# Minibinder design against a Bacilli HAD family hydrolase

The target is a HAD family hydrolase from Bacilli.

Target sequence: MTKLSPFEQVKEFHEVFDKPVKKEPQALTPEEAVTRANFTTEELLEFLYATVEGDINQFESLVSEWKQTAEESIVKIKEQSKEVSNRLIGQVDALTDANYFNYGSFVLMGINPDPIFSIVHQANMGKLFSDGKPRYRKTDGKVMKPDNWEKEFAPEPKIRTEIERQISKVDEGIEK

Starting minibinder: MKEFVISRLDQSLLRFFTGLIDKLKAMLAAGEGDRAVTEQKLARAEKSLRRLRKYLYKQWEKAQ

In silico complex, binder last:
Amino acid sequence: MTKLSPFEQVKEFHEVFDKPVKKEPQALTPEEAVTRANFTTEELLEFLYATVEGDINQFESLVSEWKQTAEESIVKIKEQSKEVSNRLIGQVDALTDANYFNYGSFVLMGINPDPIFSIVHQANMGKLFSDGKPRYRKTDGKVMKPDNWEKEFAPEPKIRTEIERQISKVDEGIEK
Amino acid sequence: MKEFVISRLDQSLLRFFTGLIDKLKAMLAAGEGDRAVTEQKLARAEKSLRRLRKYLYKQWEKAQ
Repeated sequence: MTKLSPFEQVKEFHEVFDKPVKKEPQALTPEEAVTRANFTTEELLEFLYATVEGDINQFESLVSEWKQTAEESIVKIKEQSKEVSNRLIGQVDALTDANYFNYGSFVLMGINPDPIFSIVHQANMGKLFSDGKPRYRKTDGKVMKPDNWEKEFAPEPKIRTEIERQISKVDEGIEK
Repeated sequence: MKEFVISRLDQSLLRFFTGLIDKLKAMLAAGEGDRAVTEQKLARAEKSLRRLRKYLYKQWEKAQ
């Protein structure tokens, strides 16, 4: 019953590989906020790419729609100019909504993300080199993968197995 | 009347929406693509351009 939440798992990762949880709750700086938004953007683009199974023409069509929404949102935010009286509260509210929509996507797919999140967390925690230390890519600071990582920790086969397990549970219900 | 400089971001937004609107209108005229989808995208882009122009007018007023 006592499972680590997604937040607690990511906190564990940060304590080993990145910056620990700050001593007090505080807003991210503009630089930190953009860096975090950029990481999420890369994953969202990979989601769109997977959606079209690598068809570049279809991918460009989806990106065009996604970009139009982004430009429209910038205009709407500027035009409304809503007061942000507390930076921390504003950031937390926006990130919480983004998380809610991501869970909504899993709901639409009929996939429970909880065991999959744990698989990804374990893969991330496996990113130690033979000297027991993490290493970081110079261009963007991302945690690097040691040579053995693909064989021992790569999440994709484990994610496939879990998705197949969830499909099998639906088929068992249908058979009943 | 004081000078008012439109920011690089706002200039980019103006170019984006005017270019998108021109492209979508040309598609409708040529019968290209899904008509309903293209009309929805056009309506969205026109609304955003109107919002942007409204915002810019308010900024111009504040600069006076």

All structures and outcomes here come from computation, and none reflects a measured affinity.

## The face around target E65, Q68 and E72

Round 1 makes the binder edits L9→E, F17→L, K41→L and R44→K. On helix 1, L9 grazes target I74 and K78, and F17 lies against E71, E72 and V75. On helix 2, K41 forms a salt bridge with target E65 and a backbone hydrogen bond with Q68, while R44 pairs with E65 and E72 and hydrogen-bonds to T69. The set is predicted to weaken binding, so the starting design remains the current lead. The variant has no reliable placement. Lost charge pairing and a smaller side chain at 17 are both plausible causes.

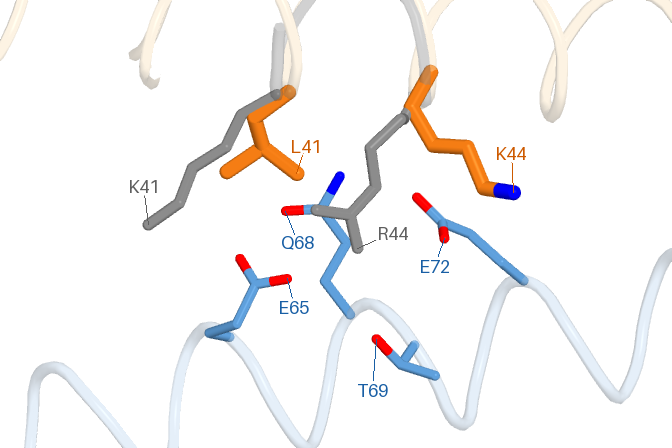
Binder edits R44→K and K41→L, overlaid on the earlier pose near target E65, Q68, T69 and E72, with old side chains gray, new ones orange and target residues blue. In every panel, a dashed line is a polar contact in that particular model; a bond that most other predictions lack is treated as absent in the text.

Round 2 combines D10→K, L13→M, L20→E and R44→Q. Binder D10 pairs with target K78, L13 covers E71, I74 and V75, L20 rests on Q68, and R44 bridges E65 and E72. Affinity is expected to fall sharply, and the edits are dropped. No dependable pose emerges. Putting lysine opposite K78 while removing a positive charge beside the glutamates probably spoils the charge match.

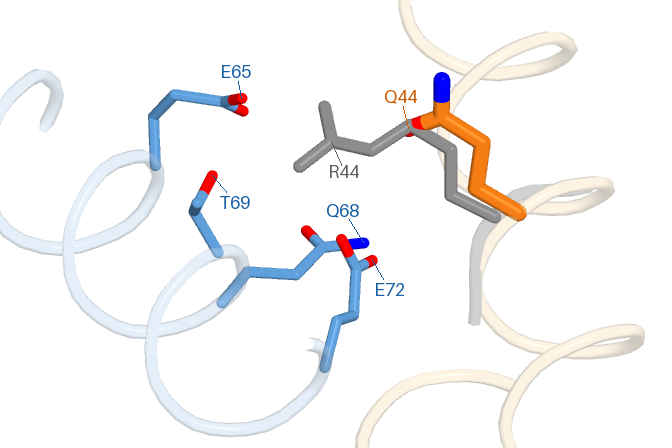
Binder R44→Q, overlaid on the earlier pose, with target E65, Q68, T69 and E72.

Round 3 tries F17→L, K41→R and A45→H. Binder F17 contacts target E71, E72 and V75, K41 engages E65 and Q68, and A45 just reaches Q68 and E72. The combination is computed to be strongly unfavorable and is set aside. Its placement is uncertain. Leucine may underfill the space at 17, or histidine may crowd position 45.

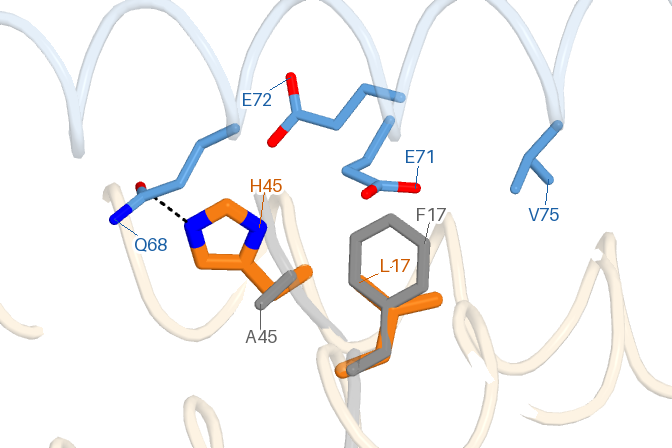
Binder F17→L and A45→H with target Q68, E71, E72 and V75.

Round 4 makes the single edit F16→Y on helix 1, where the binder's ring lies against target Q68 and E71. This is predicted to strengthen binding, and the variant becomes the current lead. Y16 keeps that packing and adds a hydrogen bond to the backbone of Q68. The hydroxyl likely supplies a polar anchor without sacrificing the ring's fit.

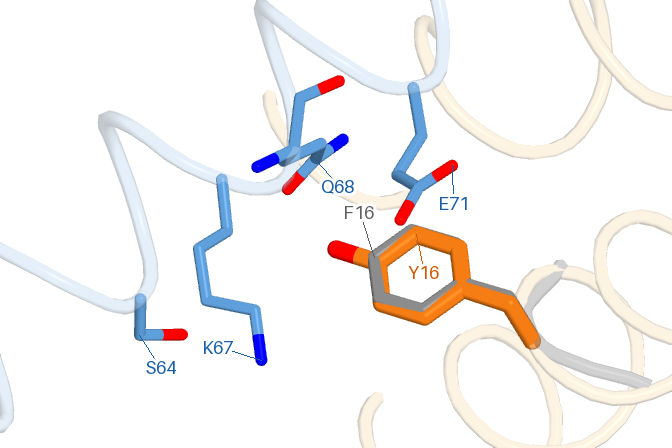
Binder F16→Y with target S64, K67, Q68 and E71.

Round 5 takes K41→R alone, replacing the binder lysine that engages target E65 and Q68. The edit is expected to enhance affinity and is carried forward. R41 keeps the backbone hydrogen bond to Q68, adds hydrogen bonds to S64 and Q68, and lies along S64, E65 and Q68. Binder positions 41 and 44 both lose their salt bridges to target E65, while binder R51 gains one with E79. Arginine's broad hydrogen-bonding group seems to suit this polar patch, which points to F17→L or A45→H as the trouble in round 3.

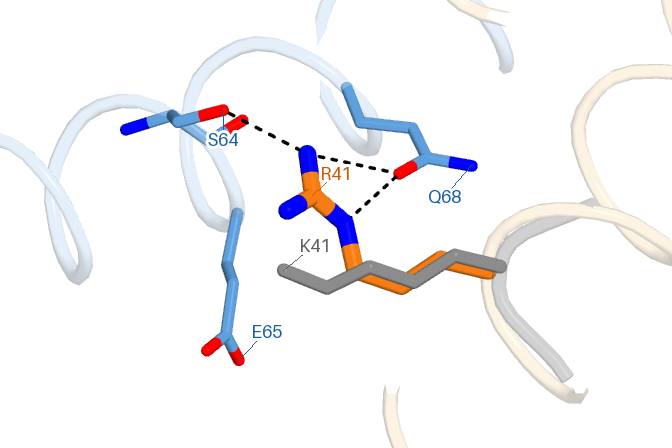
Binder K41→R with target S64, E65 and Q68.

## Both ends of the target helix and its middle at V75

Round 6 tests L13→Y, at a binder leucine that sits on target E71 and V75 in the current lead. Predicted binding is essentially unchanged, so leucine stays. Y13 contacts target I74 and K78 instead. Binder R51, K54 and K58 gain contacts with target E79, but Y16 loses its packing against Q68. These gains and losses may cancel.

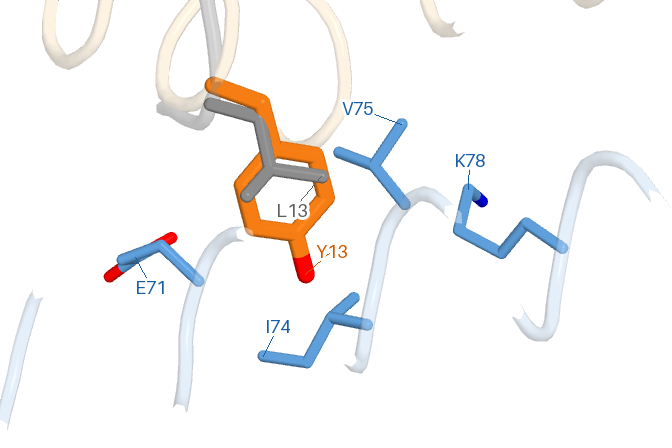
Binder L13→Y with target E71, I74, V75 and K78.

Round 7 brings E3→P in a binder loop, with V37→H and K47→D on helix 2. V37 brushes target E65, and the other two have no lasting target contact. Together they are computed to be favorable, and all three enter the current lead. H37 rests against E65 and hydrogen-bonds to it, while P3 and D47 stay off the target. Binder R51 shifts its packing from target K76 to E79, and some packing by R41 and Y55 is lost. A polar partner for E65 is a plausible source of the gain, though the histidine is never tested alone.

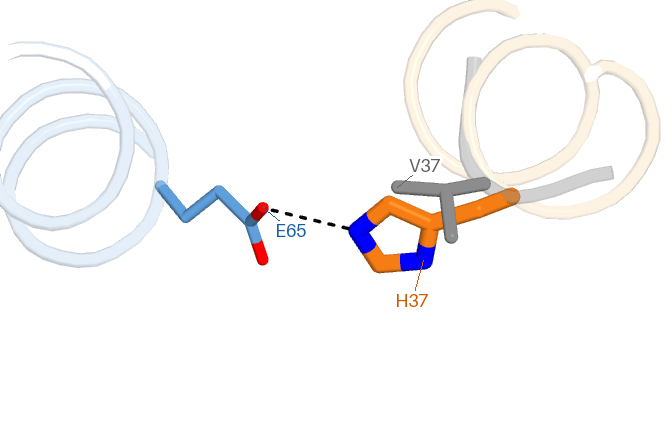
Binder V37→H with target E65.

In round 8, D10→Y replaces the helix 1 aspartate that pairs with target K78. A large loss of affinity is expected, and D10 is retained. The variant cannot be placed reliably. Tyrosine is neutral and much bulkier, so the result suggests that a compact acid opposite K78 helps hold this end of the binder.

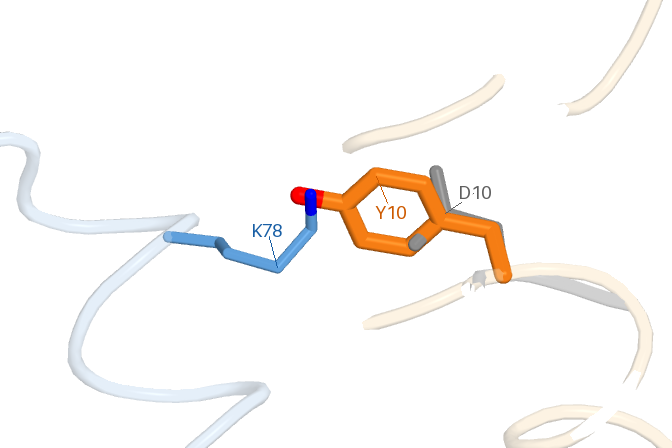
Binder D10→Y, overlaid on the earlier pose, with target K78.

Round 9 combines L13→N, S48→K, R51→H and Y55→W. Binder L13 covers target E71, I74 and V75, S48 lightly meets E72 and V75, R51 pairs with E79, and Y55 leans on K78. The set is predicted to weaken binding greatly and is discarded. With no trustworthy pose, the cause is open. Polar groups beside the hydrophobic V75 and loss of the E79 salt bridge could both contribute.

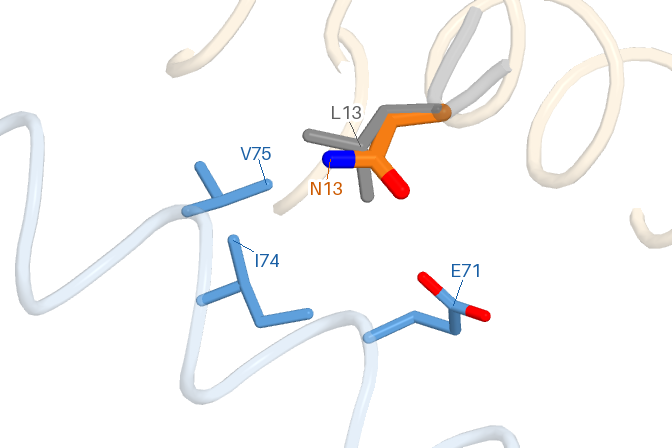
Binder L13→N, overlaid on the earlier pose, with target E71, I74 and V75.

Round 10 introduces R8→E and L24→F on helix 1, and S48→T and L56→I on helix 2. Of these binder residues only S48 reaches the target, skimming E72 and V75. The group is expected to enhance affinity and becomes part of the current lead. T48 now sits firmly against E72 and V75, F24 grazes Q68, and E8 and I56 make no lasting contact. Binder L13 loses target I74, and F17 loses V75. Threonine's extra methyl group may fill a small gap, but the credit belongs to the four edits together.

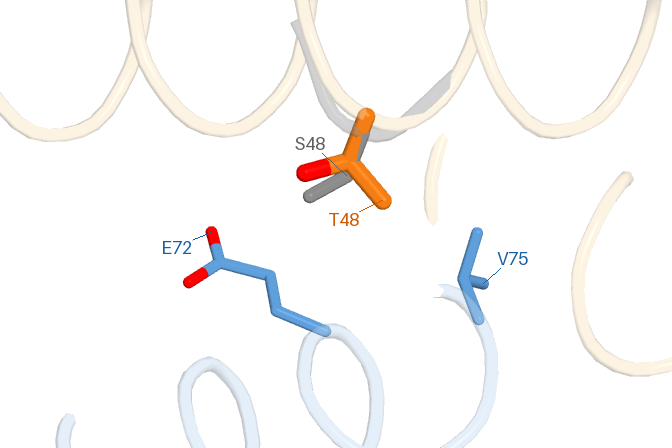
Binder S48→T with target E72 and V75.

## The periphery of helix 2

Round 11 reverses a charge with E61→K, near the binder's C-terminus and clear of the target. The edit is computed to be neutral and is not kept. K61 also makes no lasting contact, so its charge is probably too remote to matter.

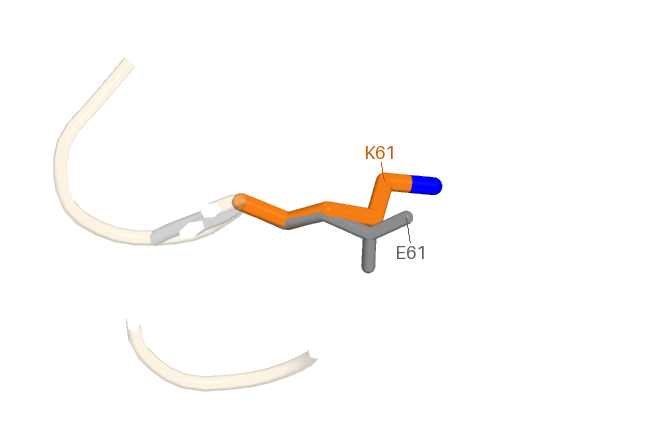
Binder E61→K, with no target residue near enough to draw.

Round 12 removes a charge with E46→Q, at another binder position without a steady target partner. Expected affinity stays about the same, and the current lead stands. Q46 likewise stays off the target, which likely explains the indifference.

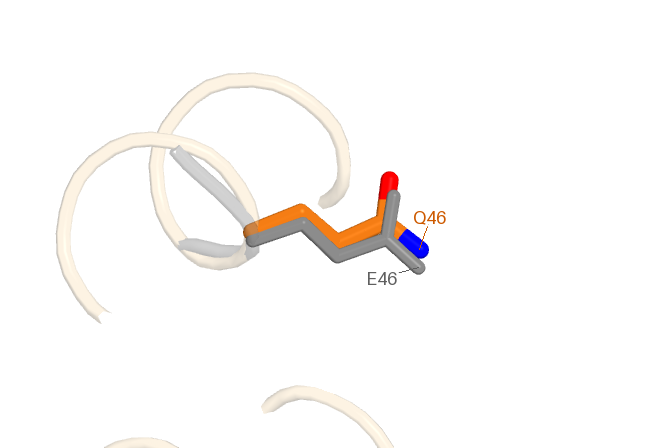
Binder E46→Q, with no target residue close enough to show.

## From target E71 to E79

Round 13 returns to binder L13, which contacts target E71 and V75, with L13→F. This is predicted to weaken binding substantially, and leucine stays. F13 keeps both contacts and adds I74. Binder K54 gains a salt bridge with target E79, while R51 loses its packing there. The contacts do not explain the loss. Nor does size alone, since tyrosine is tolerated in round 6, albeit on an earlier lead.

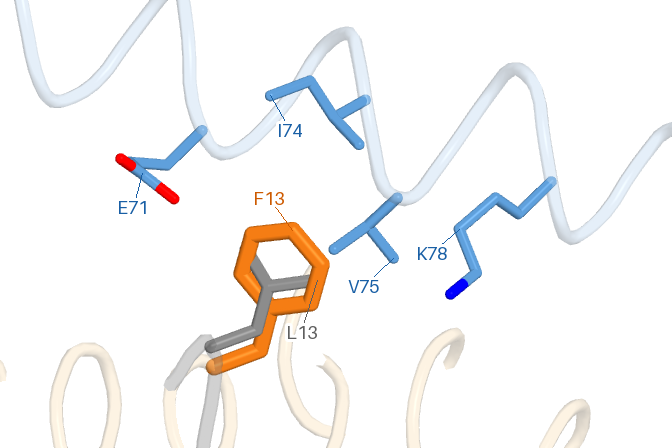
Binder L13→F with target E71, I74, V75 and K78.

Round 14 makes L52→F on helix 2, where the binder's leucine rests on target V75. No appreciable change in binding is predicted, and the edit is left out. F52 holds the same contact, and binder F17 regains V75. Either large hydrophobic side chain appears able to cover the valine.

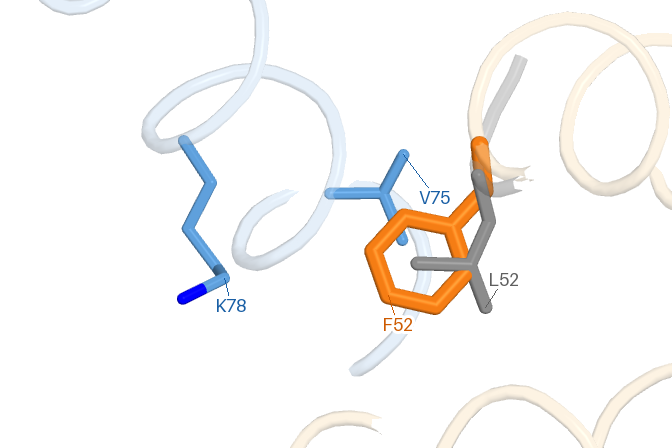
Binder L52→F with target V75 and K78.

Round 15 combines L13→S, Y16→L, F17→T and R51→M. Binder L13, Y16 and F17 together cover target Q68, E71, E72 and V75, and R51 pairs with E79. The result is computed to be highly unfavorable, leaving the current lead in place. S13 hydrogen-bonds to E71, L16 keeps only E71, T17 scarcely reaches it, and M51 moves to K76. Binder R44 and K54 gain salt bridges with target E65 and E79, respectively. These apparently cannot make up for the reduced helix 1 packing and the lost bonds from Y16 and R51.

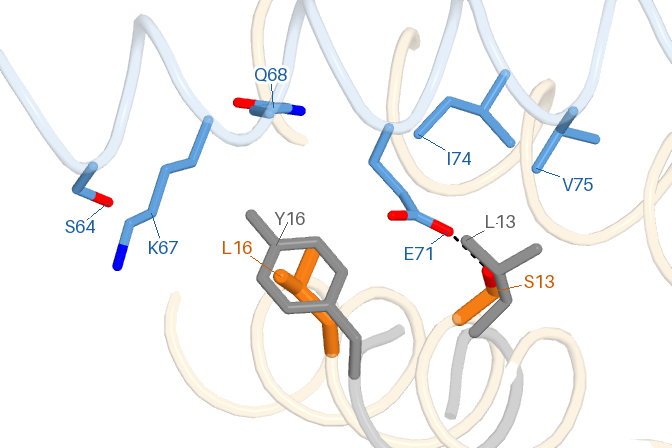
Binder Y16→L and L13→S with target S64, K67, Q68, E71, I74 and V75.

Round 16 applies L13→F, R44→K, L52→G and Y55→F. Binder L13 and L52 share target V75, with L13 also on E71. R44 engages target T69 and E72, and Y55 lies across K78 and E79. The edits are expected to reduce affinity severely and are not adopted. No convincing pose results. L13→F is already costly alone, and glycine would both uncover V75 and tend to destabilize helix 2, so little can be concluded about the other two edits.

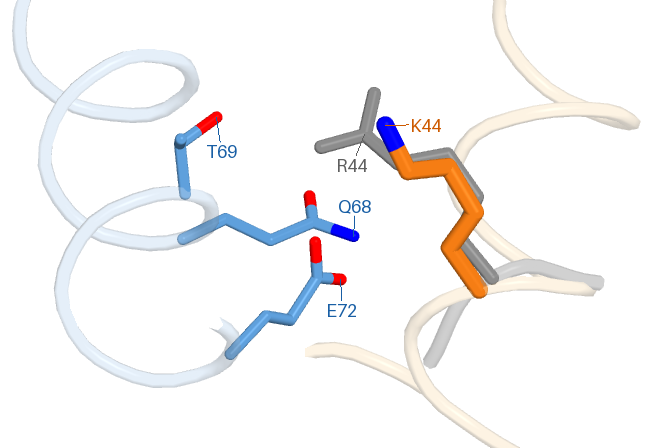
Binder R44→K with target Q68, T69 and E72.

Round 17 tries D10→F, R51→L and L52→I. Binder D10 and R51 form salt bridges with target K78 and E79, respectively, and L52 touches V75. Much weaker binding is predicted, so none is kept. The variant's position is unresolved. Replacing both charges with hydrophobic groups probably leaves this charged end of the target helix poorly matched, in line with round 8.

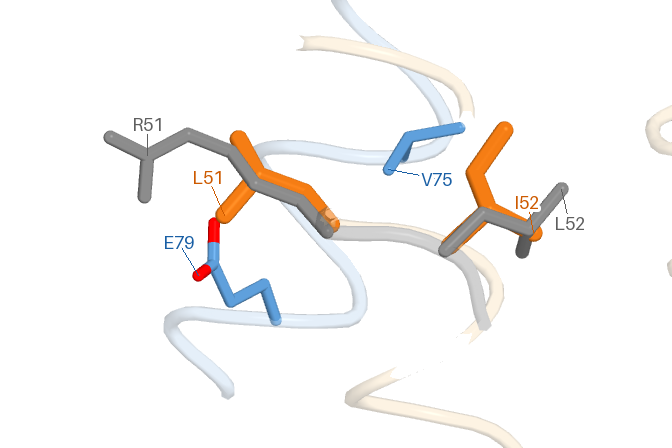
Binder R51→L and L52→I, overlaid on the earlier pose, with target V75 and E79.

Round 18 makes L9→N, D10→Q and R44→L. Binder L9 grazes target I74 and K78, D10 pairs with K78, and R44 bonds to T69 and E72. This set is computed to be very unfavorable and is dropped. It has no reliable pose. Neither glutamine nor leucine can form the salt bridge it replaces, a likely cause that these combined edits cannot confirm.

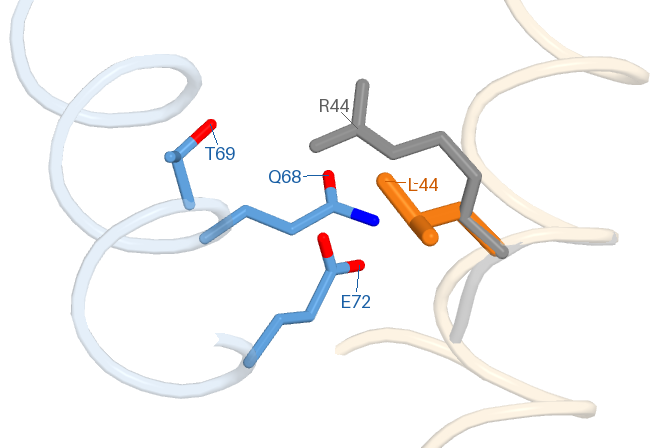
Binder R44→L, overlaid on the earlier pose, with target Q68, T69 and E72.

Round 19 makes Y55→N, at the helix 2 tyrosine lying across target K78 and E79. The edit is expected to reduce affinity markedly, and Y55 stays. The complex can no longer be modelled with confidence. Asparagine is probably too short to cover the aliphatic stems of these target side chains as the ring does.

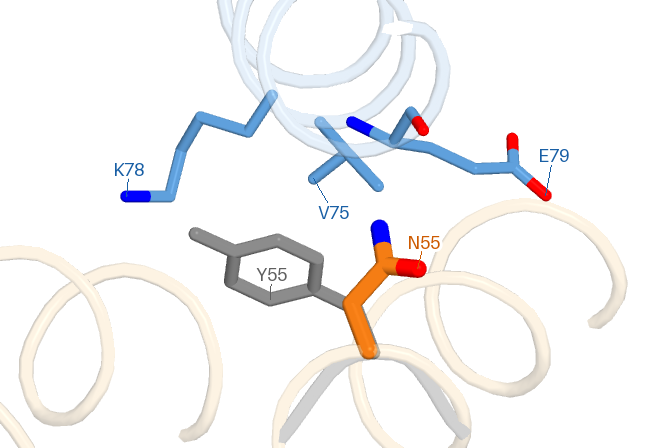
Binder Y55→N, overlaid on the earlier pose, with target V75, K78 and E79.

## The complete interface

The best design overall is the lead from round 10, carrying E3→P, R8→E, F16→Y, L24→F, V37→H, K41→R, K47→D, S48→T and L56→I. It is predicted to bind far more strongly than the starting design, and its interface is modelled with confidence.

Final minibinder: MKPFVISELDQSLLRYFTGLIDKFKAMLAAGEGDRAHTEQRLARAEDTLRRLRKYIYKQWEKAQ

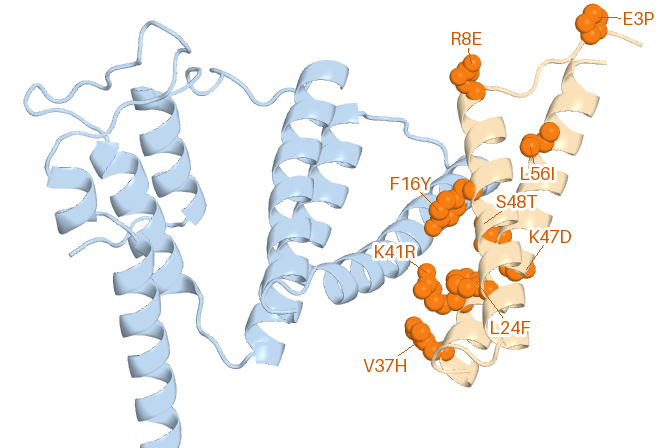
The final complex, with the target pale blue, the binder pale orange and side chains that differ from the start as orange spheres.

The predictions favor a binder whose two helices follow the target helix from S64 to E79. Near target S64, E65 and Q68, they favor side chains that both pack and hydrogen-bond. Binder Y16 and R41 have the support of single edits, while H37 is supported only as part of a group. Binder L20 adds cover over Q68.

In the middle, the favored designs cover target E71, E72 and V75 with binder L13, F17, T48 and L52, while R44 bonds to T69 and E72. Position 52 also accepts phenylalanine. Every variant that changes F17 or R44 is predicted to bind more weakly, though always alongside other edits.

At the far end, the predictions favor an acid at binder position 10 opposite target K78, arginine at 51 opposite E79, and an aromatic ring at 55 across both. They argue against removing these charge pairs, shrinking the side chains that cover the helix, or placing phenylalanine at 13. The charge edits tested alone at binder positions 46 and 61, away from the target, offer no predicted benefit.